The target is an iron-sulfur cluster biosynthesis family protein from Bacillus alveayuensis, or possibly one domain of it. Its binding site combines a helix with neighboring loops and strands, offering hydrophobic side chains with charged ones around them.

Target sequence: MKITFTNKAIAKLLETVNNEQDCYVKLKYDTEGCGCTVSGIASLWIVKDIDDEDLRIKTNFLPVYVEKSEWIFFDEDMKIDFHESAHTYMLISPQQVLNPRMSCVVK

The binder is a 73-residue minibinder that starts from this sequence: GKRVEVFTLPVKEPLSREEAREIGREFLEYLAERYGLDIKNASVKVMRTAPDEWAIAYKIEGEQFALIVEKEN

Nothing here is measured in a laboratory: every structure and every effect on binding is a computed prediction.

At the start, the binder's strands lie against target Ile10, Leu14, Val17, Phe61 and Leu62, and salt bridges reach target Asp22, Arg56 and Lys58. Each trial alters the working design, meaning the best one so far.

Trial 1 makes the replacements A50G, in the binder's second strand, and D52P, in the following loop, and the complex shows impaired predicted binding. Ala50 brushes target Tyr24, Arg56, Pro63 and Tyr65, whereas glycine grazes only the tyrosines. Proline gives up the salt bridge from Asp52 to target Arg56. The lost charge pair or altered backbone flexibility could be responsible.

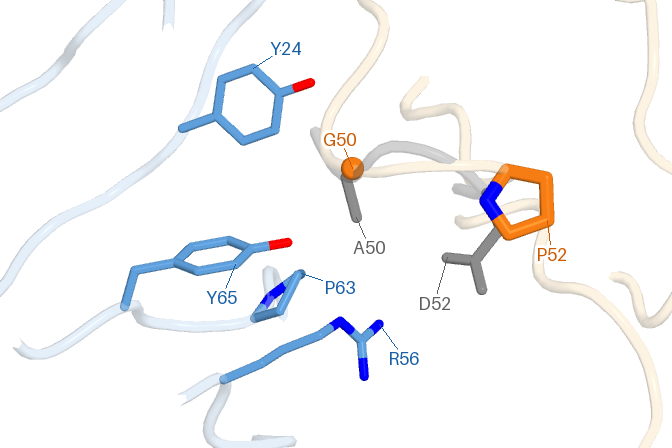
A50G and D52P near target Tyr24, Arg56, Pro63 and Tyr65, with old side chains gray, new ones orange and target residues blue. Each close-up shows one of several predicted models, with close polar atoms joined by dashes; the description keeps to bonds found in a majority of the models.

Trial 2 engineers in M47Y and P51M, and the target is predicted to find the binder a far looser partner. Met47, in the second strand, packs against target Val17 and Cys23, while the loop residue Pro51 touches target Ile50. The variant cannot be placed reliably, so there are no new contacts to explain the loss.

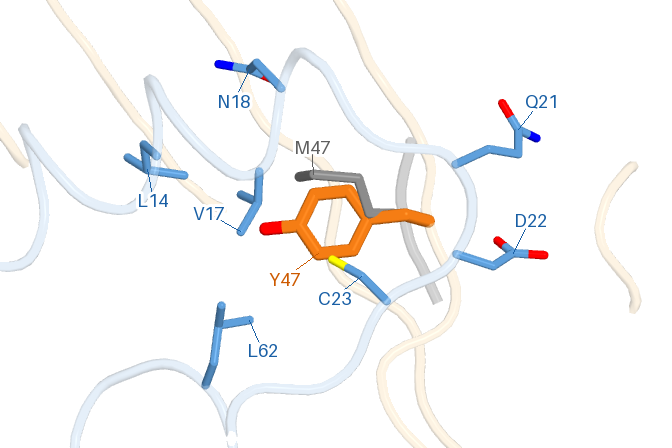
M47Y beside target Val17, Asn18, Cys23 and Leu62.

In trial 3, following T49L and E70D, the target is expected to be bound far worse than by the working design. Thr49, in the second strand, rests on target Leu62, and Glu70, in the fourth, pairs with target Lys58. Leucine is bulkier than threonine and aspartate has less reach than glutamate, but the variant's position is too uncertain to blame either.

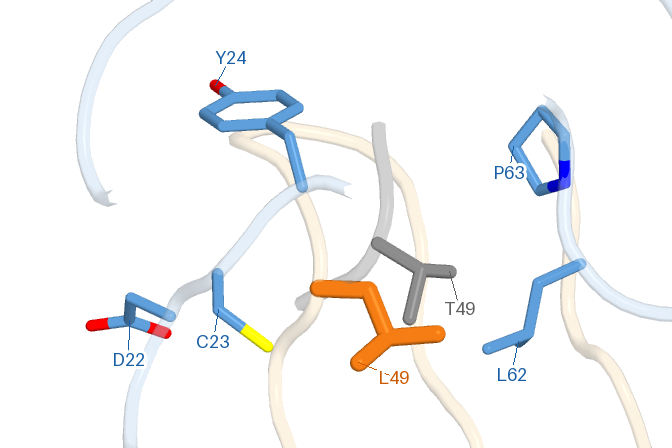
T49L beside target Cys23, Tyr24, Leu62 and Pro63.

The binder bearing E53Y, in trial 4, is modeled to engage the target much less tightly. Glu53, in the third strand, forms a salt bridge with target Arg56 and packs against Pro63. Tyrosine makes no lasting contact, and the bridge from binder Asp52 to Arg56 disappears too. This suggests that the arginine is best met by negative charge.

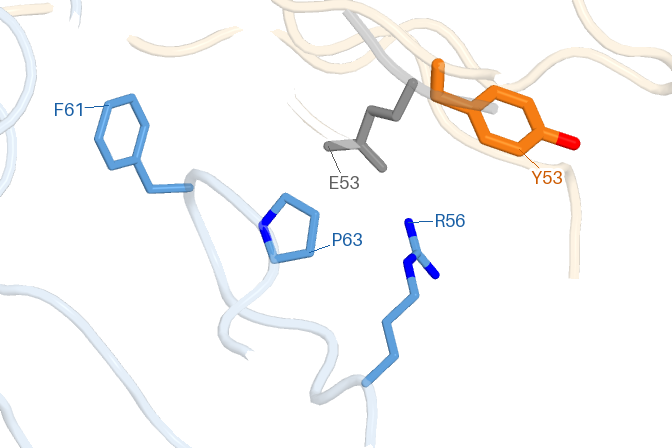
E53Y near target Arg56, Phe61 and Pro63.

In trial 5, the modeled complex suggests that T49K greatly loosens binding. Lysine keeps threonine's contact with target Leu62, adds packing against Val17 and Cys23, and hydrogen bonds to the backbone of Val17 and Gln21. However, binder Met47 loses its hold on target Val17. The long, charged side chain may intrude on its neighbor's space, a reminder that extra contacts need not help.

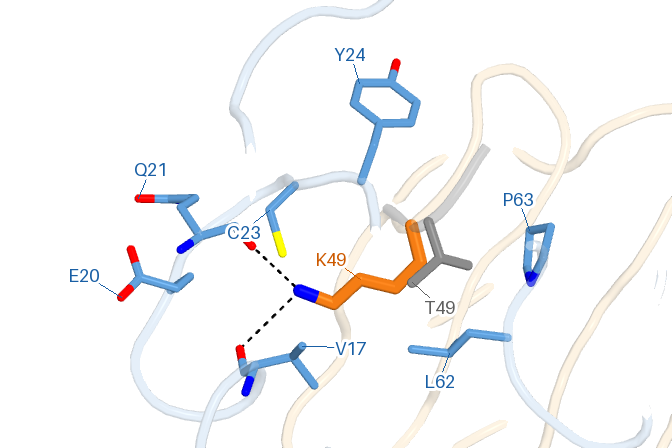
T49K among target Val17, Gln21, Cys23 and Leu62.

Carrying A66F, the computed complex of trial 6 appears far less stable than that of the working design. Ala66, in the fourth strand, touches target Leu14, and phenylalanine extends this to Ile10 and Phe61. Yet binder Val4, Val6 and Ile68 lose their contacts with target Ala11, Ile10 and Phe61, respectively. The ring suits the hydrophobic surface chemically but probably props the partners apart.

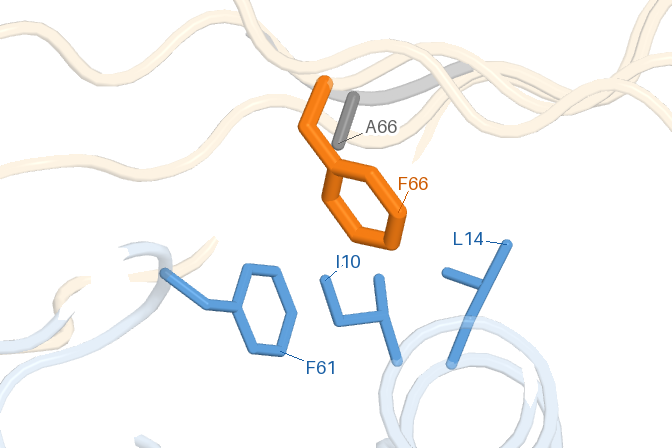
A66F beside target Ile10, Leu14 and Phe61.

Following T49Q in trial 7, the complex shows severely impaired predicted binding. Glutamine still touches target Leu62, reaches Pro63 and hydrogen bonds with Cys23 and Tyr65. Next door, binder Arg48 loses its packing on target Asp22 and its backbone pairing with Cys23. Every variant with a longer residue at position 49 fares badly, which suggests that compact threonine fits the available space.

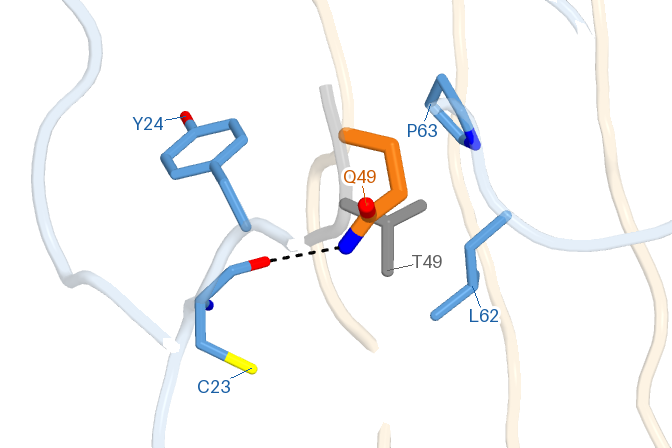
T49Q among target Cys23, Tyr24, Leu62 and Pro63.

If K2L is engineered into the binder, as in trial 8, the target is predicted to find it a tighter partner. Lys2, in the N-terminal loop, has no stable contact. Leucine packs against target Ala11, Lys12, Phe82 and Glu84, and its backbone hydrogen bonds to Glu84. A hydrophobic side chain seems to anchor an otherwise idle position at the edge of the site. K2L joins the working design.

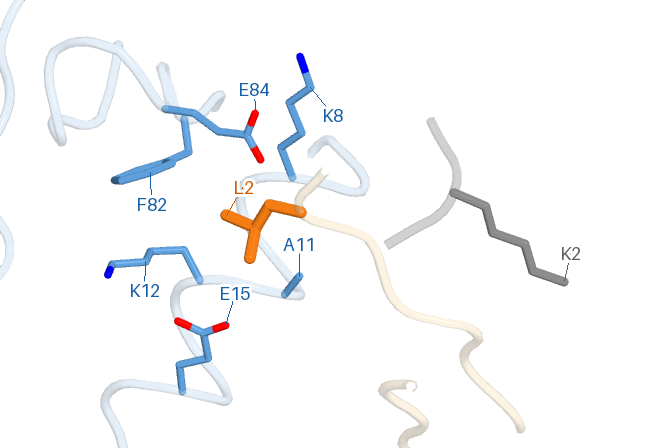
K2L near target Ala11, Lys12, Phe82 and Glu84, with the old binder laid onto the new pose.

In trial 9, following R48E and E53K, the target is expected to be bound far worse than by the working design. Binder Arg48, in the second strand, normally pairs with target Asp22, and binder Glu53 with target Arg56. Both reversals would bring like charges together. Repulsion is a reasonable inference, although no trustworthy pose emerges and the two effects cannot be separated.

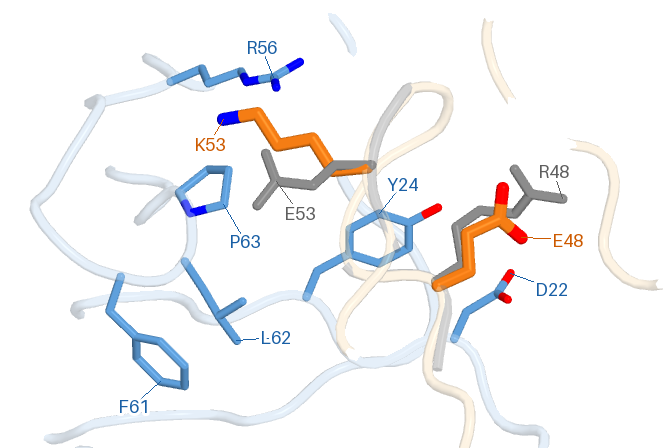
R48E and E53K near target Asp22, Arg56 and Pro63, with the variant laid onto the earlier design's pose.

The binder bearing M47L and Q64Y, in trial 10, is modeled to engage the target about as tightly as the working design does. Leu47 keeps methionine's contact with target Val17 but loses Cys23. In the fourth strand, Gln64 only skims target Ala11 and Glu15, whereas tyrosine packs against both and Leu14, and hydrogen bonds to Glu15. Binder Leu2 meanwhile slips from target Lys12 and Phe82 toward Lys8. Gains and losses may cancel, and neither replacement is kept.

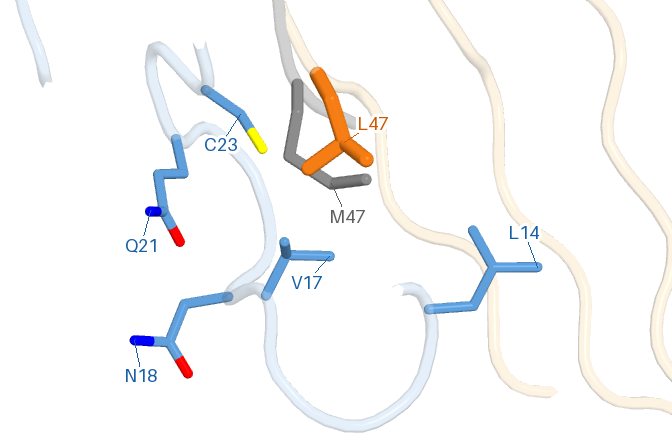
M47L, as made in trial 10, beside target Val17, Asn18 and Cys23.

In trial 11, the modeled complex suggests that M47L alone greatly loosens binding. Leucine touches target Val17 and Gln21 but again misses Cys23, and binder Arg48 loses its salt bridge to target Asp22. Unbranched, flexible methionine may fit here better. The comparison also implies that Q64Y offsets this cost in trial 10, although it is never tested by itself.

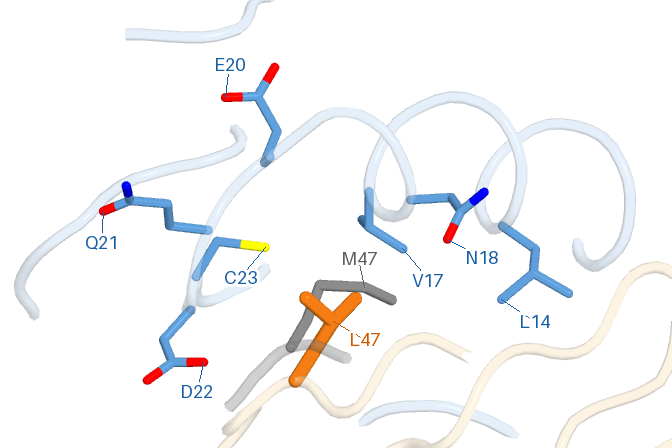
M47L, as made in trial 11, beside target Val17, Gln21, Asp22 and Cys23.

Carrying A57P and K59F, both in the third strand, the computed complex of trial 12 appears about as stable as that of the working design. Proline touches target Leu14 just as alanine does. Phe59 trades lysine's salt bridge with target Glu15 for packing against Leu14, Glu15 and Asn18, while binder Leu2 loses much of its packing. The exchange seems roughly even, and the working design stays.

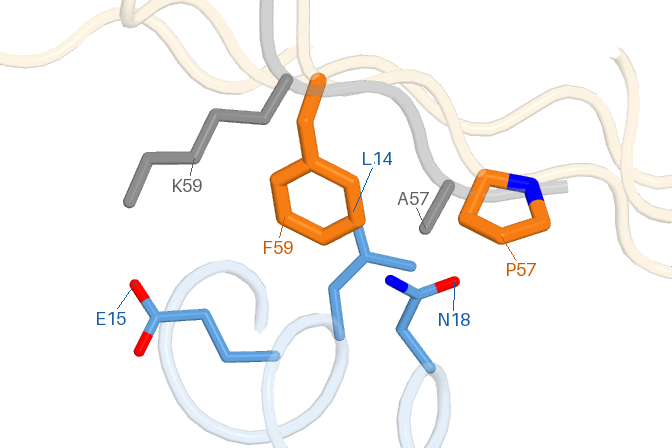
K59F and A57P beside target Leu14, Glu15 and Asn18.

Following R17Y in trial 13, the complex shows impaired predicted binding. Arg17 reaches from the binder's helix to form salt bridges with target Glu20 and Asp22, whereas tyrosine finds no steady partner. This acidic loop apparently favors a long, positively charged side chain.

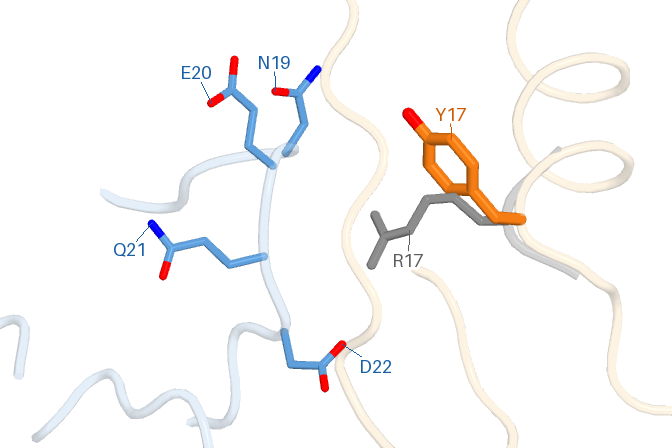
R17Y near target Asn19, Glu20, Gln21 and Asp22.

Trial 14 engineers in A55L and K59F, and the target is predicted to find the binder a tighter partner. Ala55, in the third strand, hardly reaches target Leu62, while leucine packs against Leu14, Phe61 and Leu62. Phe59 again swaps the salt bridge for packing on target Leu14, Glu15 and Asn18. Binder Lys45 gains hydrogen bonds to the target backbone, although binder Arg48 loses its salt bridge and Leu2 its hydrogen bond. Leu55 plausibly fills a hydrophobic gap, but neither replacement is tested alone, so the credit goes to the pair. Both join the working design.

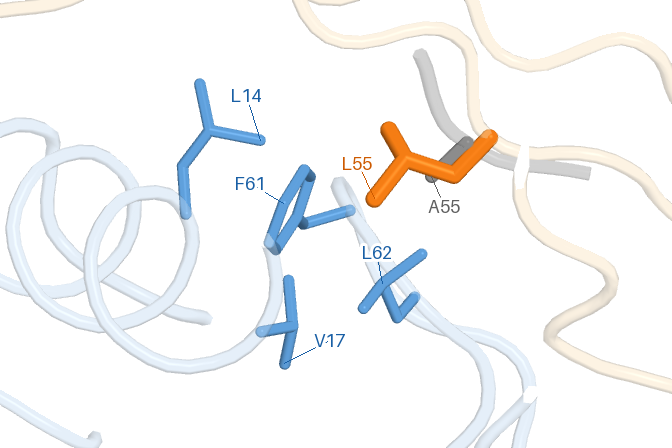
A55L among target Leu14, Val17, Phe61 and Leu62.

In trial 15, following A50L, the target is expected to be bound far worse than by the working design. Leucine turns alanine's light touches into packing against target Arg56 and Tyr65, but the distant binder Leu2 loses target Lys12, Phe82 and Glu84. The added bulk may shift the whole binder.

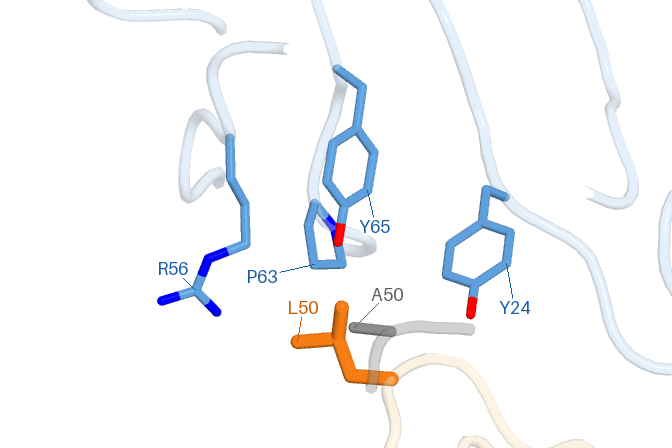
A50L among target Tyr24, Arg56, Pro63 and Tyr65.

The binder bearing A50S, in trial 16, is modeled to engage the target much less tightly. Serine gains a hydrogen bond to target Arg56, while binder Gln64 loses one to target Glu15. These contacts do not explain so large a drop. Taken with the glycine and leucine variants, the result suggests that alanine's small, nonpolar side chain suits this spot.

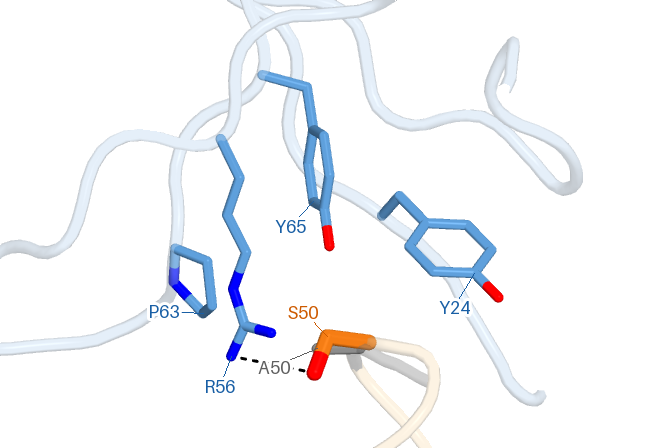
A50S among target Tyr24, Arg56, Pro63 and Tyr65.

The best design overall is that of trial 14, which carries K2L, A55L and K59F. Its interface is modeled with confidence, and its predicted binding is far better than that of the starting design.

Final sequence: GLRVEVFTLPVKEPLSREEAREIGREFLEYLAERYGLDIKNASVKVMRTAPDEWLIAYFIEGEQFALIVEKEN

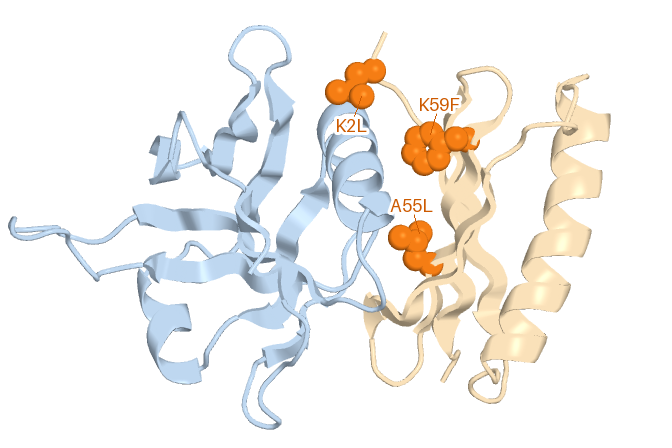
The whole final complex, with the target pale blue, the binder pale orange and side chains that differ from the start as orange spheres.

For this target, the predictions favor hydrophobic side chains sized to the space available. Binder Leu55 and Phe59 together cover the patch around target Leu14, Phe61 and Leu62, supported by Val4, Val6 and Ile68. Binder Leu2 extends the interface to target Phe82, and Met47 lies against target Val17. Around this core, the predictions favor complementary charge: binder Arg17 and Arg48 facing target Asp22, binder Asp52 and Glu53 facing target Arg56, and binder Glu70 facing target Lys58.

They also favor keeping the binder compact at Thr49, Ala50 and Ala66. The changes to avoid are added bulk at those positions, even a small polar group at position 50, and removal or reversal of the charges facing target Asp22 and Arg56. A new contact is expected to help most where it fills unused space without displacing its neighbors.